# Designing a nanobody against cytochrome c oxidase assembly factor 6 homolog

The target is cytochrome c oxidase assembly factor 6 homolog from Mercenaria mercenaria.

Target sequence: MQKSEEAQVSTMSAPPNKQERQKCYVARDAHFKCLEEHNDDIYKCTATLAEFEKNCPKMWVKHFERTRERLLLDKLRQQGRAASNS

Starting nanobody, numbered sequentially along the chain: QVQLVESGGGLVQAGGSLRLSCAASGATGSILLMTWFRQAPGKEREFVAAVTVRGGRTTYLPSVKGRFTISRDNAKNTVYLQMSSLKPEDTAVYYCGGSEIATTITVSMYDYWGQGTQVTVSS

The two are predicted to dock like this:
């Protein structure tokens, strides 16, 4: 008995291929650059946000945002220590 | 597990002020952004203002910037929206949202929502 092709494809979403990953990374980098330039003012970066969310899987968007938040926190710790030592 | 409860809505004359509150309780540790949205009849839910849990950075819809102020009380786990110079077009149900993404205004990226509180601004 042949199983439904459509049902199996729907259950096992394919991971992004190389071209799709590159589109995602480009959109991510553009968005994070926009946020950096505008002090994380989200509304000034709605166009890059839309492209980021369009080109990346939702779980990757969450992962990249959490990673960025961690890096920003680490940078603030380093700046605080430098200011404290001077 | 997370509960967001809005309060402070009501009827106010144009030019008046209101302060909305959003109390967060439960397992809130994954929330990185607290946001007010609003929804007028027949319209889609619209971003109004957001504040990051870490760092307290704020973002505003341009039409409310200078009139509305979002703030957060870390000790009470409560977010406020101080609304001043209210206009009839500010009439809407105001919703508090919580997201695990620190930099989003996209409704579908918000994981937690309150019940909404009505704000009515009479001319």
């Amino acid at each position: 008995m042949q199983k439904s092709e459509e049902a199996q494809v729907s259950t096992m979403s394919a991971p992004p291929n190389k071209q799709e990953r590159q589109k995602c990374y480009v959109a991510r980098d553009a968005h994070f650059k926009c946020l950096e330039e505008h002090n994380d003012d989200i509304y000034k970066c709605t166009a890059t946000l839309a492209e980021f969310e369009k080109n990346c899987p939702k779980m990757w968007v969450k992962h990249f945002e959490r990673t960025r938040e961690r890096l920003l926190l680490d940078k603030l710790r380093q700046q605080g220590r430098a200011a404290s030592n001077s | 597990q997370v509960q967001l409860v809005e309060s402070g809505g009501g009827l106010v004359q144009a030019g008046g002020s209101l302060r909305l509150s959003c109390a967060a309780s439960g397992a809130t540790g994954s929330i990185l952004l607290m946001t007010w949205f609003r929804q007028a009849p027949g319209k889609e839910r619209e971003f109004v203002a957001a504040v990051t849990v870490r760092g307290g950075r704020t973002t505003y819809l341009p039409s409310v910037k200078g009139r509305f102020t979002i703030s957060r009380d870390n000790a009470k786990n409560t977010v406020y929206l101080q609304m001043s110079s209210l206009k009839p077009e500010d009439t809407a149900v105001y919703y508090c949202g919580g997201s695990e993404i620190a930099t989003t205004i996209t409704v579908s990226m918000y994981d937690y929502w309150g019940q909404g509180t009505q704000v009515t601004v009479s001319s």

Every structure and binding effect here is a computational prediction, with no experimental measurement behind it.

## 1. A102T and T103K

We begin with A102T and T103K in CDR3, and the pair outperforms the starting design in silico by a wide margin. Where A102 only grazes target E69, threonine packs against it and forms a hydrogen bond. K103 gives up threonine's contacts with target L35 and E65 and hydrogen-bonds to the backbone of target D40, while binder R57 loses its D40 salt bridge. We cannot divide the credit, and both substitutions enter our template, the best design so far.

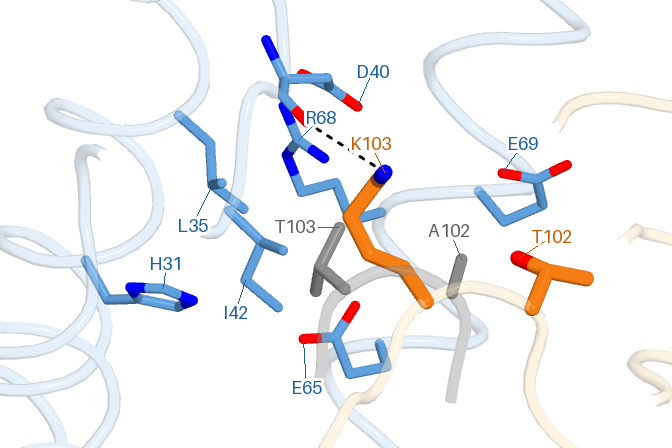
T103K and A102T near target L35, D40, E65 and E69, with old side chains gray, new ones orange and target residues blue. These views use one predicted model apiece and draw its polar contacts as dashes; a bond that most other predictions lack is treated as absent in the text.

## 2. G55L

Next comes G55L in CDR2, and the modelled interaction gets weaker. Leucine reaches target L73, where glycine has no lasting contact, but binder R57 loses the salt bridge it makes to target E69 in the template. That trade may explain the result. The template stays.

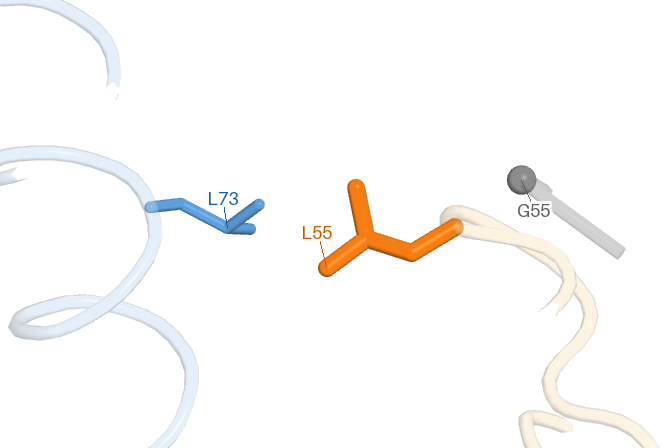
G55L beside target L73.

## 3. R54I

With R54I, also in CDR2, predicted binding is essentially unchanged. Neither side chain holds a steady contact with the target, which probably explains the tolerance. We keep arginine.

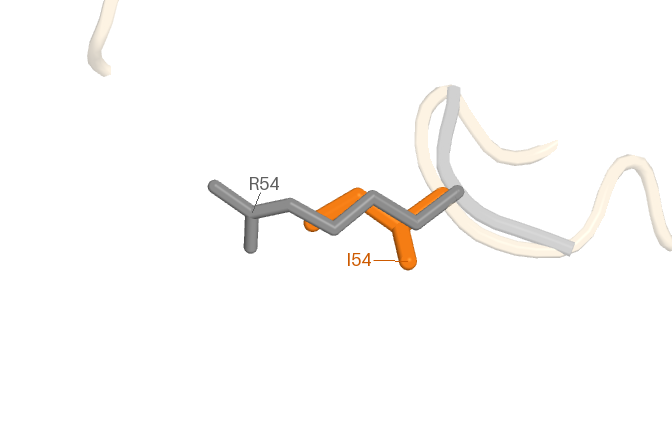
R54I, with no target residue close enough to draw.

## 4. S108T

S108T in CDR3 gives a poorer predicted binder. Both residues hydrogen-bond to target K58 through their own backbone, so the contacts do not explain the loss. Serine remains.

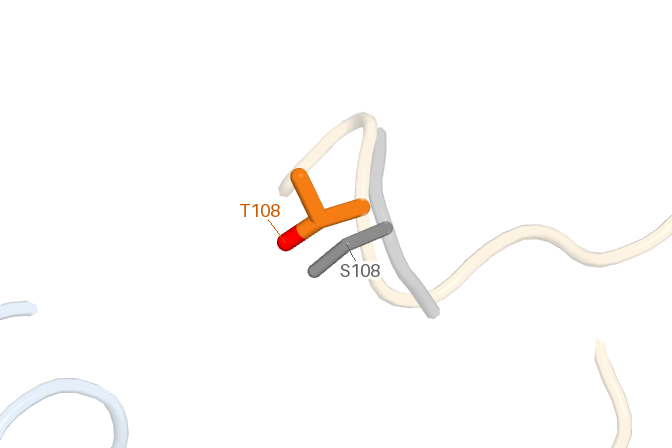
S108T, with no target residue within drawing range.

## 5. R57K, T59V and D111N

This round combines R57K and T59V in CDR2 with D111N in CDR3, and the modelled interface deteriorates sharply. K57 loses arginine's salt bridge to target E69, and neutral N111 loses aspartate's to target K62. Position 59 only brushes target Y43 either way. Binder K103 gains a salt bridge to target D40 but sits near the like-charged R68. Losing two charge pairs is a plausible cause, and we keep the template.

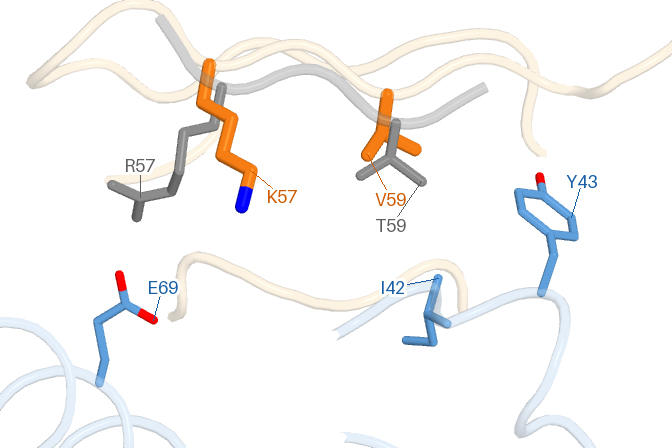
T59V and R57K with target I42, Y43 and E69.

## 6. E100K, T104L and D111P

Now we make E100K, T104L and D111P, all in CDR3. The variant underperforms badly in silico, and no reliable bound structure emerges. In the template, E100 and D111 pair with target R66 and K62, while T104 lies loosely by target I42 and E53. Removing both acids and adding a lysine probably suits that basic patch poorly. Nothing carries forward.

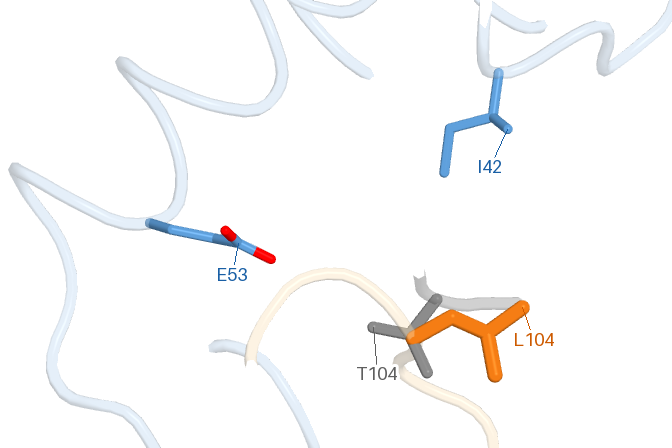
T104L overlaid on the template's pose, near target I42 and E53.

## 7. T59S, T106V and S108G

What about T59S in CDR2, with T106V and S108G in CDR3? The result is a much poorer predicted binder, which cannot be placed with confidence. Valine lacks the hydroxyl that lets T106 hydrogen-bond to target E53, glycine may loosen the backbone that holds target K58, and T59 has little contact to lose. We cannot single out a cause, and the template stands.

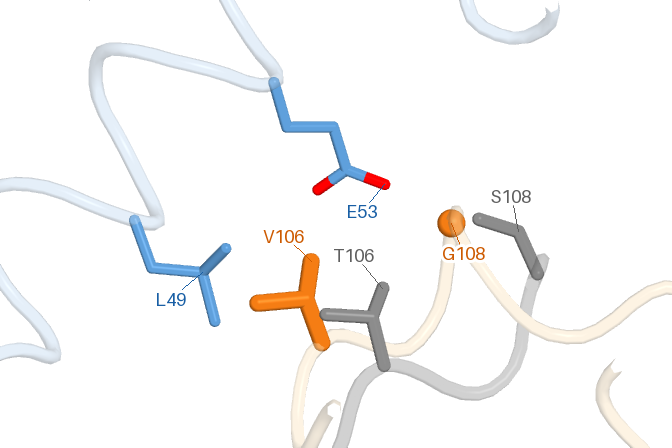
T106V and S108G with target L49 and E53.

## 8. R57Y, I101Y and T106L

With R57Y in CDR2, plus I101Y and T106L in CDR3, the modelled interaction gets far weaker. Y57 swaps the salt bridge to target E69 for a hydrogen bond to the D40 backbone. Y101 packs on target V61 in place of R66, and L106 leaves target E53 for L49. Binder T102 and S108 also lose hydrogen bonds. The new packing apparently cannot replace these polar contacts, so we drop all three.

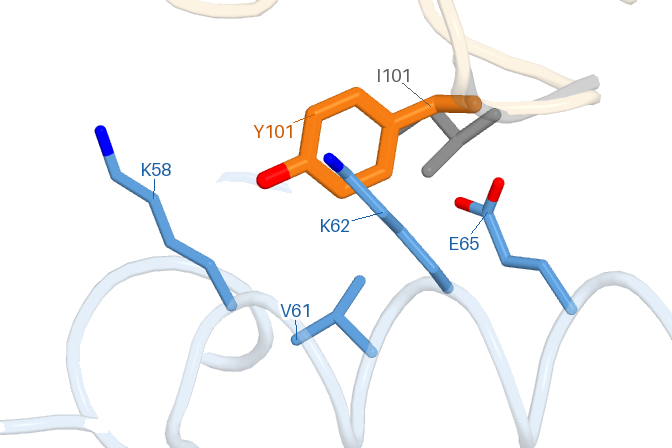
I101Y near target K58, V61, K62 and E65, with the old binder overlaid on the new pose.

## 9. I101E

On its own, I101E in CDR3 underperforms heavily in silico. Isoleucine rests against target K62, E65 and R66. Glutamate still packs in this area, but brings negative charge close to target E53 and E65. Repulsion is the likely problem, and the template is unchanged.

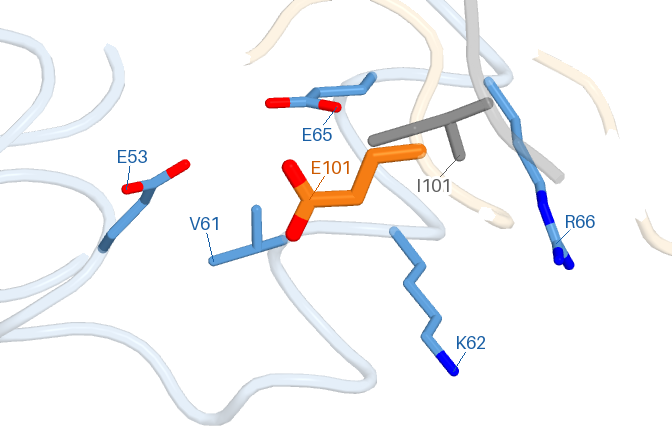
I101E among target E53, V61, K62, E65 and R66.

## 10. L32Y, T52S and G55L

Here L32Y in CDR1 joins T52S and G55L in CDR2, and the modelled interface improves. None of the old residues has a steady contact. Now Y32 lies against target R66, S52 grazes E69, and L55 packs on target E69 and L73. Binder R57 moves its salt bridge from target E69 to D40. Since G55L alone underperforms in silico, its effect seems to depend on its companions, or they outweigh it. All three join the template.

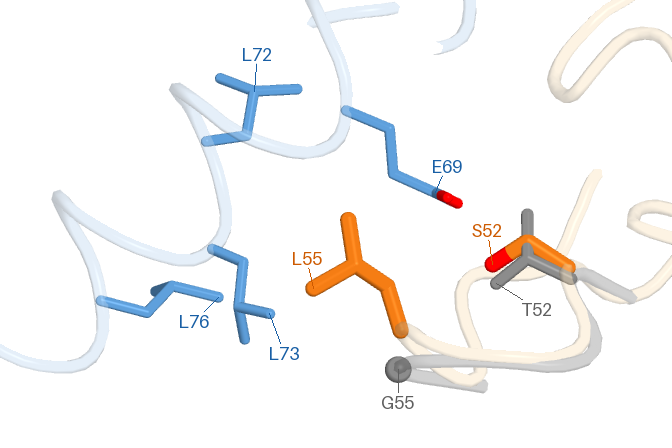
G55L and T52S near target E69, L72, L73 and L76, with the old binder overlaid on the new pose.

## 11. S30L and T59S

Pairing S30L in CDR1 with T59S in CDR2 makes a poorer predicted binder. Both positions have only marginal contacts before and after, 30 near target R66 and 59 near target I42. Binder T102 loses a hydrogen bond to the target E65 backbone, so the cost may be indirect. We keep neither.

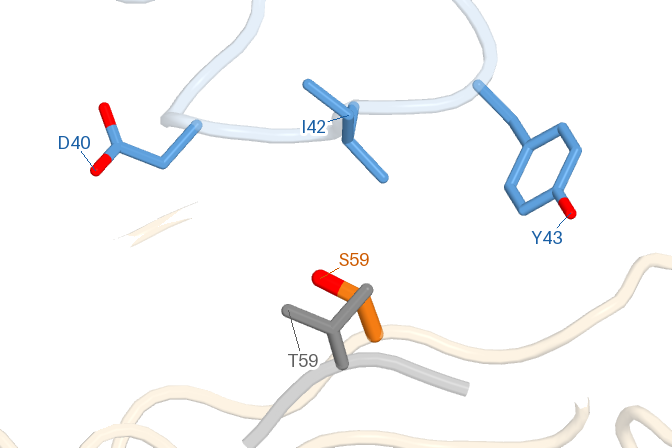
T59S near target D40, I42 and Y43.

## 12. L55V

After L55V in CDR2, the modelled interaction is about as strong as before. The shorter valine keeps target E69 but no longer reaches L73, suggesting that this hydrophobic contact adds little. Leucine stays.

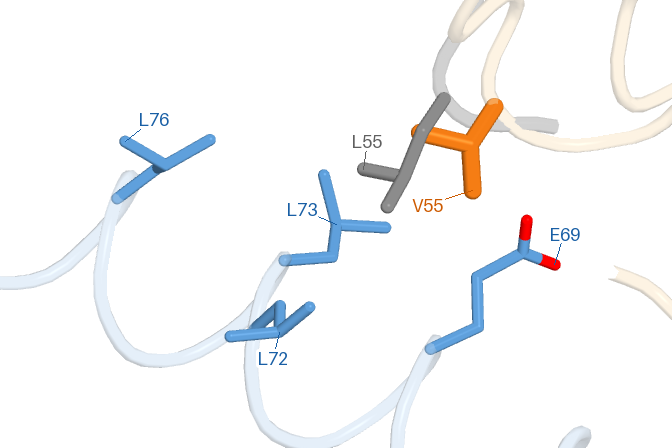
L55V with target E69, L72, L73 and L76.

## 13. I101G

I101G in CDR3 yields a better predicted binder. Glycine gives up almost all of isoleucine's packing on target K58, V61, K62 and E65, and binder E100 and D111 each lose a salt bridge. Meanwhile, binder S52 gains a hydrogen bond to target E69, L55 reaches target L72, and T102 packs on target E65. Perhaps removing the side chain lets the loops settle, an option that tyrosine and glutamate do not offer. This becomes the template.

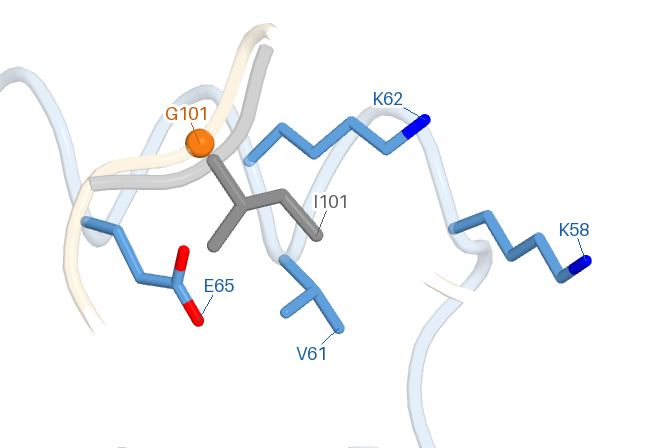
I101G near target K58, V61, K62 and E65.

## 14. S52G and S108R

When we combine S52G in CDR2 with S108R in CDR3, the modelled interface deteriorates severely. G52 has no hydroxyl to bond with target E69, R108 loses the backbone hydrogen bond to target K58, and the binder shifts position. Either loss could contribute, and both serines stay.

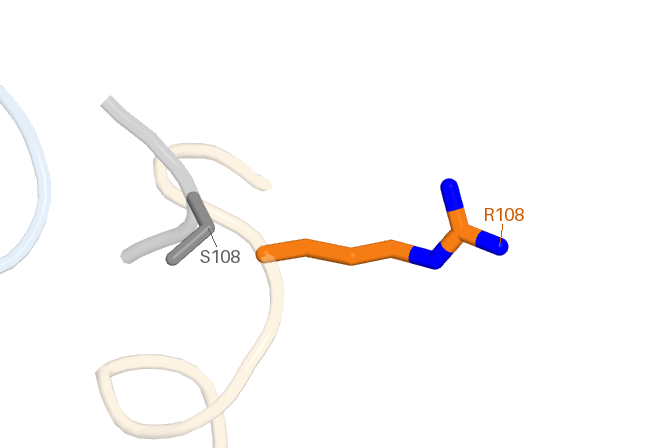
S108R, with the old binder overlaid on the new pose and no target residue close enough to draw.

## 15. L55M and T102N

L55M in CDR2 and T102N in CDR3 together underperform greatly in silico, leaving no dependable bound structure. In the template, L55 covers target E69, L72 and L73, while T102 fits against target E65, R66 and E69 and hydrogen-bonds to E65. Given the tolerance for valine at 55, I suspect position 102, though neither change is isolated. We retain the template.

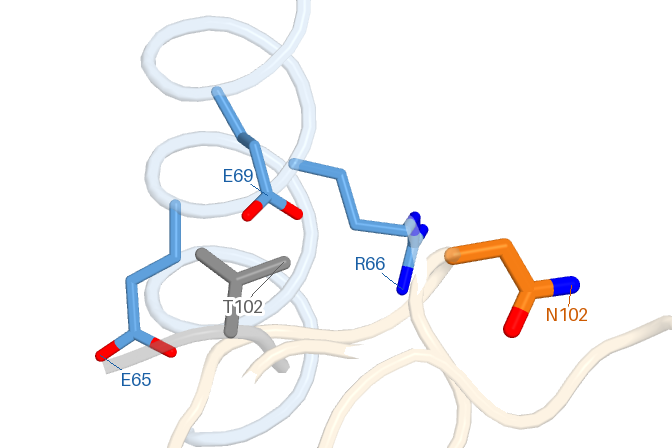
T102N overlaid on the template's pose, beside target E65, R66 and E69.

## 16. E100W, T102K and M109Y

With E100W, T102K and M109Y in CDR3, the modelled interaction becomes much weaker, and the binder's placement is uncertain. The template's E100 bonds through its backbone to target R66, T102 sits against target E65, and M109 packs on target K58, V61 and K62. Three bulkier side chains may crowd this helix face. None is kept.

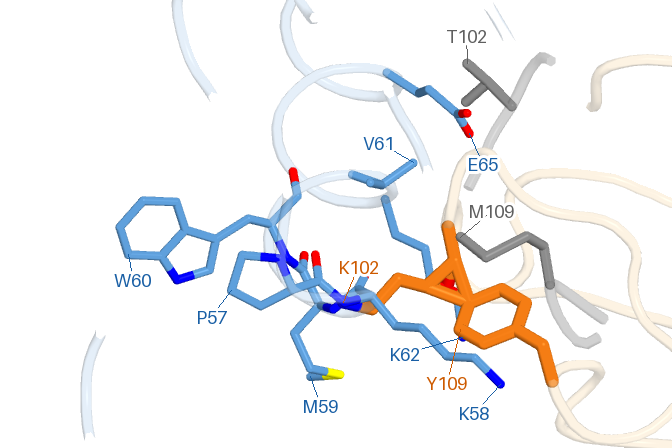
T102K and M109Y overlaid on the template's pose, near target K58, V61, K62 and E65.

## 17. E100D and K103H

E100D and K103H in CDR3 leave predicted binding roughly level. D100 adds salt bridges to target K62 and R66. H103 keeps lysine's packing on target L35, D40 and I42, but loses its salt bridge and hydrogen bond to D40. Gains and losses may cancel, and the template holds.

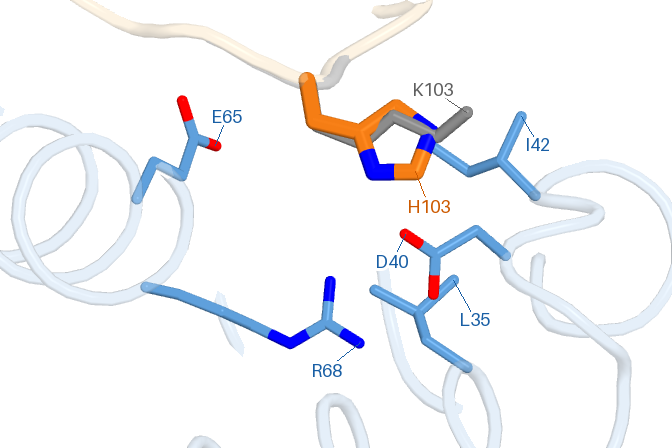
K103H among target L35, D40, I42, E65 and R68.

## What this target wants

The best design comes from round 13 and carries L32Y, T52S, G55L, I101G, A102T and T103K. It is a far better predicted binder than the start, with a confidently modelled interface.

Final sequence: QVQLVESGGGLVQAGGSLRLSCAASGATGSIYLMTWFRQAPGKEREFVAAVSVRLGRTTYLPSVKGRFTISRDNAKNTVYLQMSSLKPEDTAVYYCGGSEGTKTITVSMYDYWGQGTQVTVSS

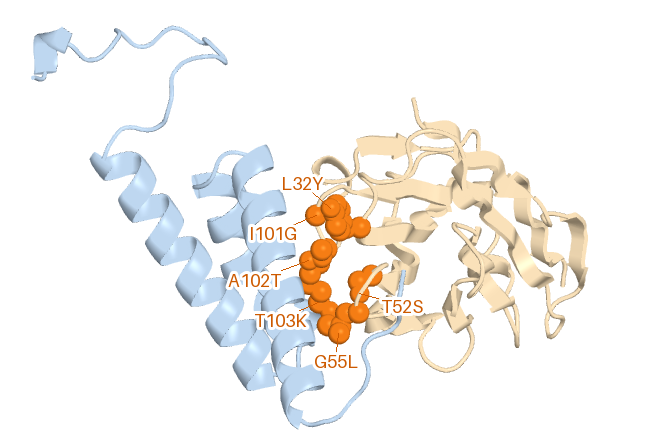
The whole final complex, with the target pale blue, the binder pale orange and side chains that differ from the start as orange spheres.

The predictions favor a binder led by CDR3, with glycine at 101, a compact threonine at 102 against target E65 and E69, and lysine at 103 reaching target D40. Histidine serves at 103 when paired with D100. The hydroxyls of binder T104 and T106 meet target E53, the S108 backbone holds target K58, and acids at 100 and 111 face target R66 and K62.

Hydrophobic support comes from binder I105, with framework F47 and P62, around target Y43, and from M109 against target V61. In the other loops, the favored design has Y32 on target R66, S52 bonded to target E69, R57 paired with target D40, and leucine or valine at 55.

The predictions argue most directly against glutamate at 101 and threonine at 108. With less certainty, because these changes come in groups, they also disfavor removing the acids at 100 and 111, losing the hydroxyls at 52 and 106, replacing R57, and enlarging 102.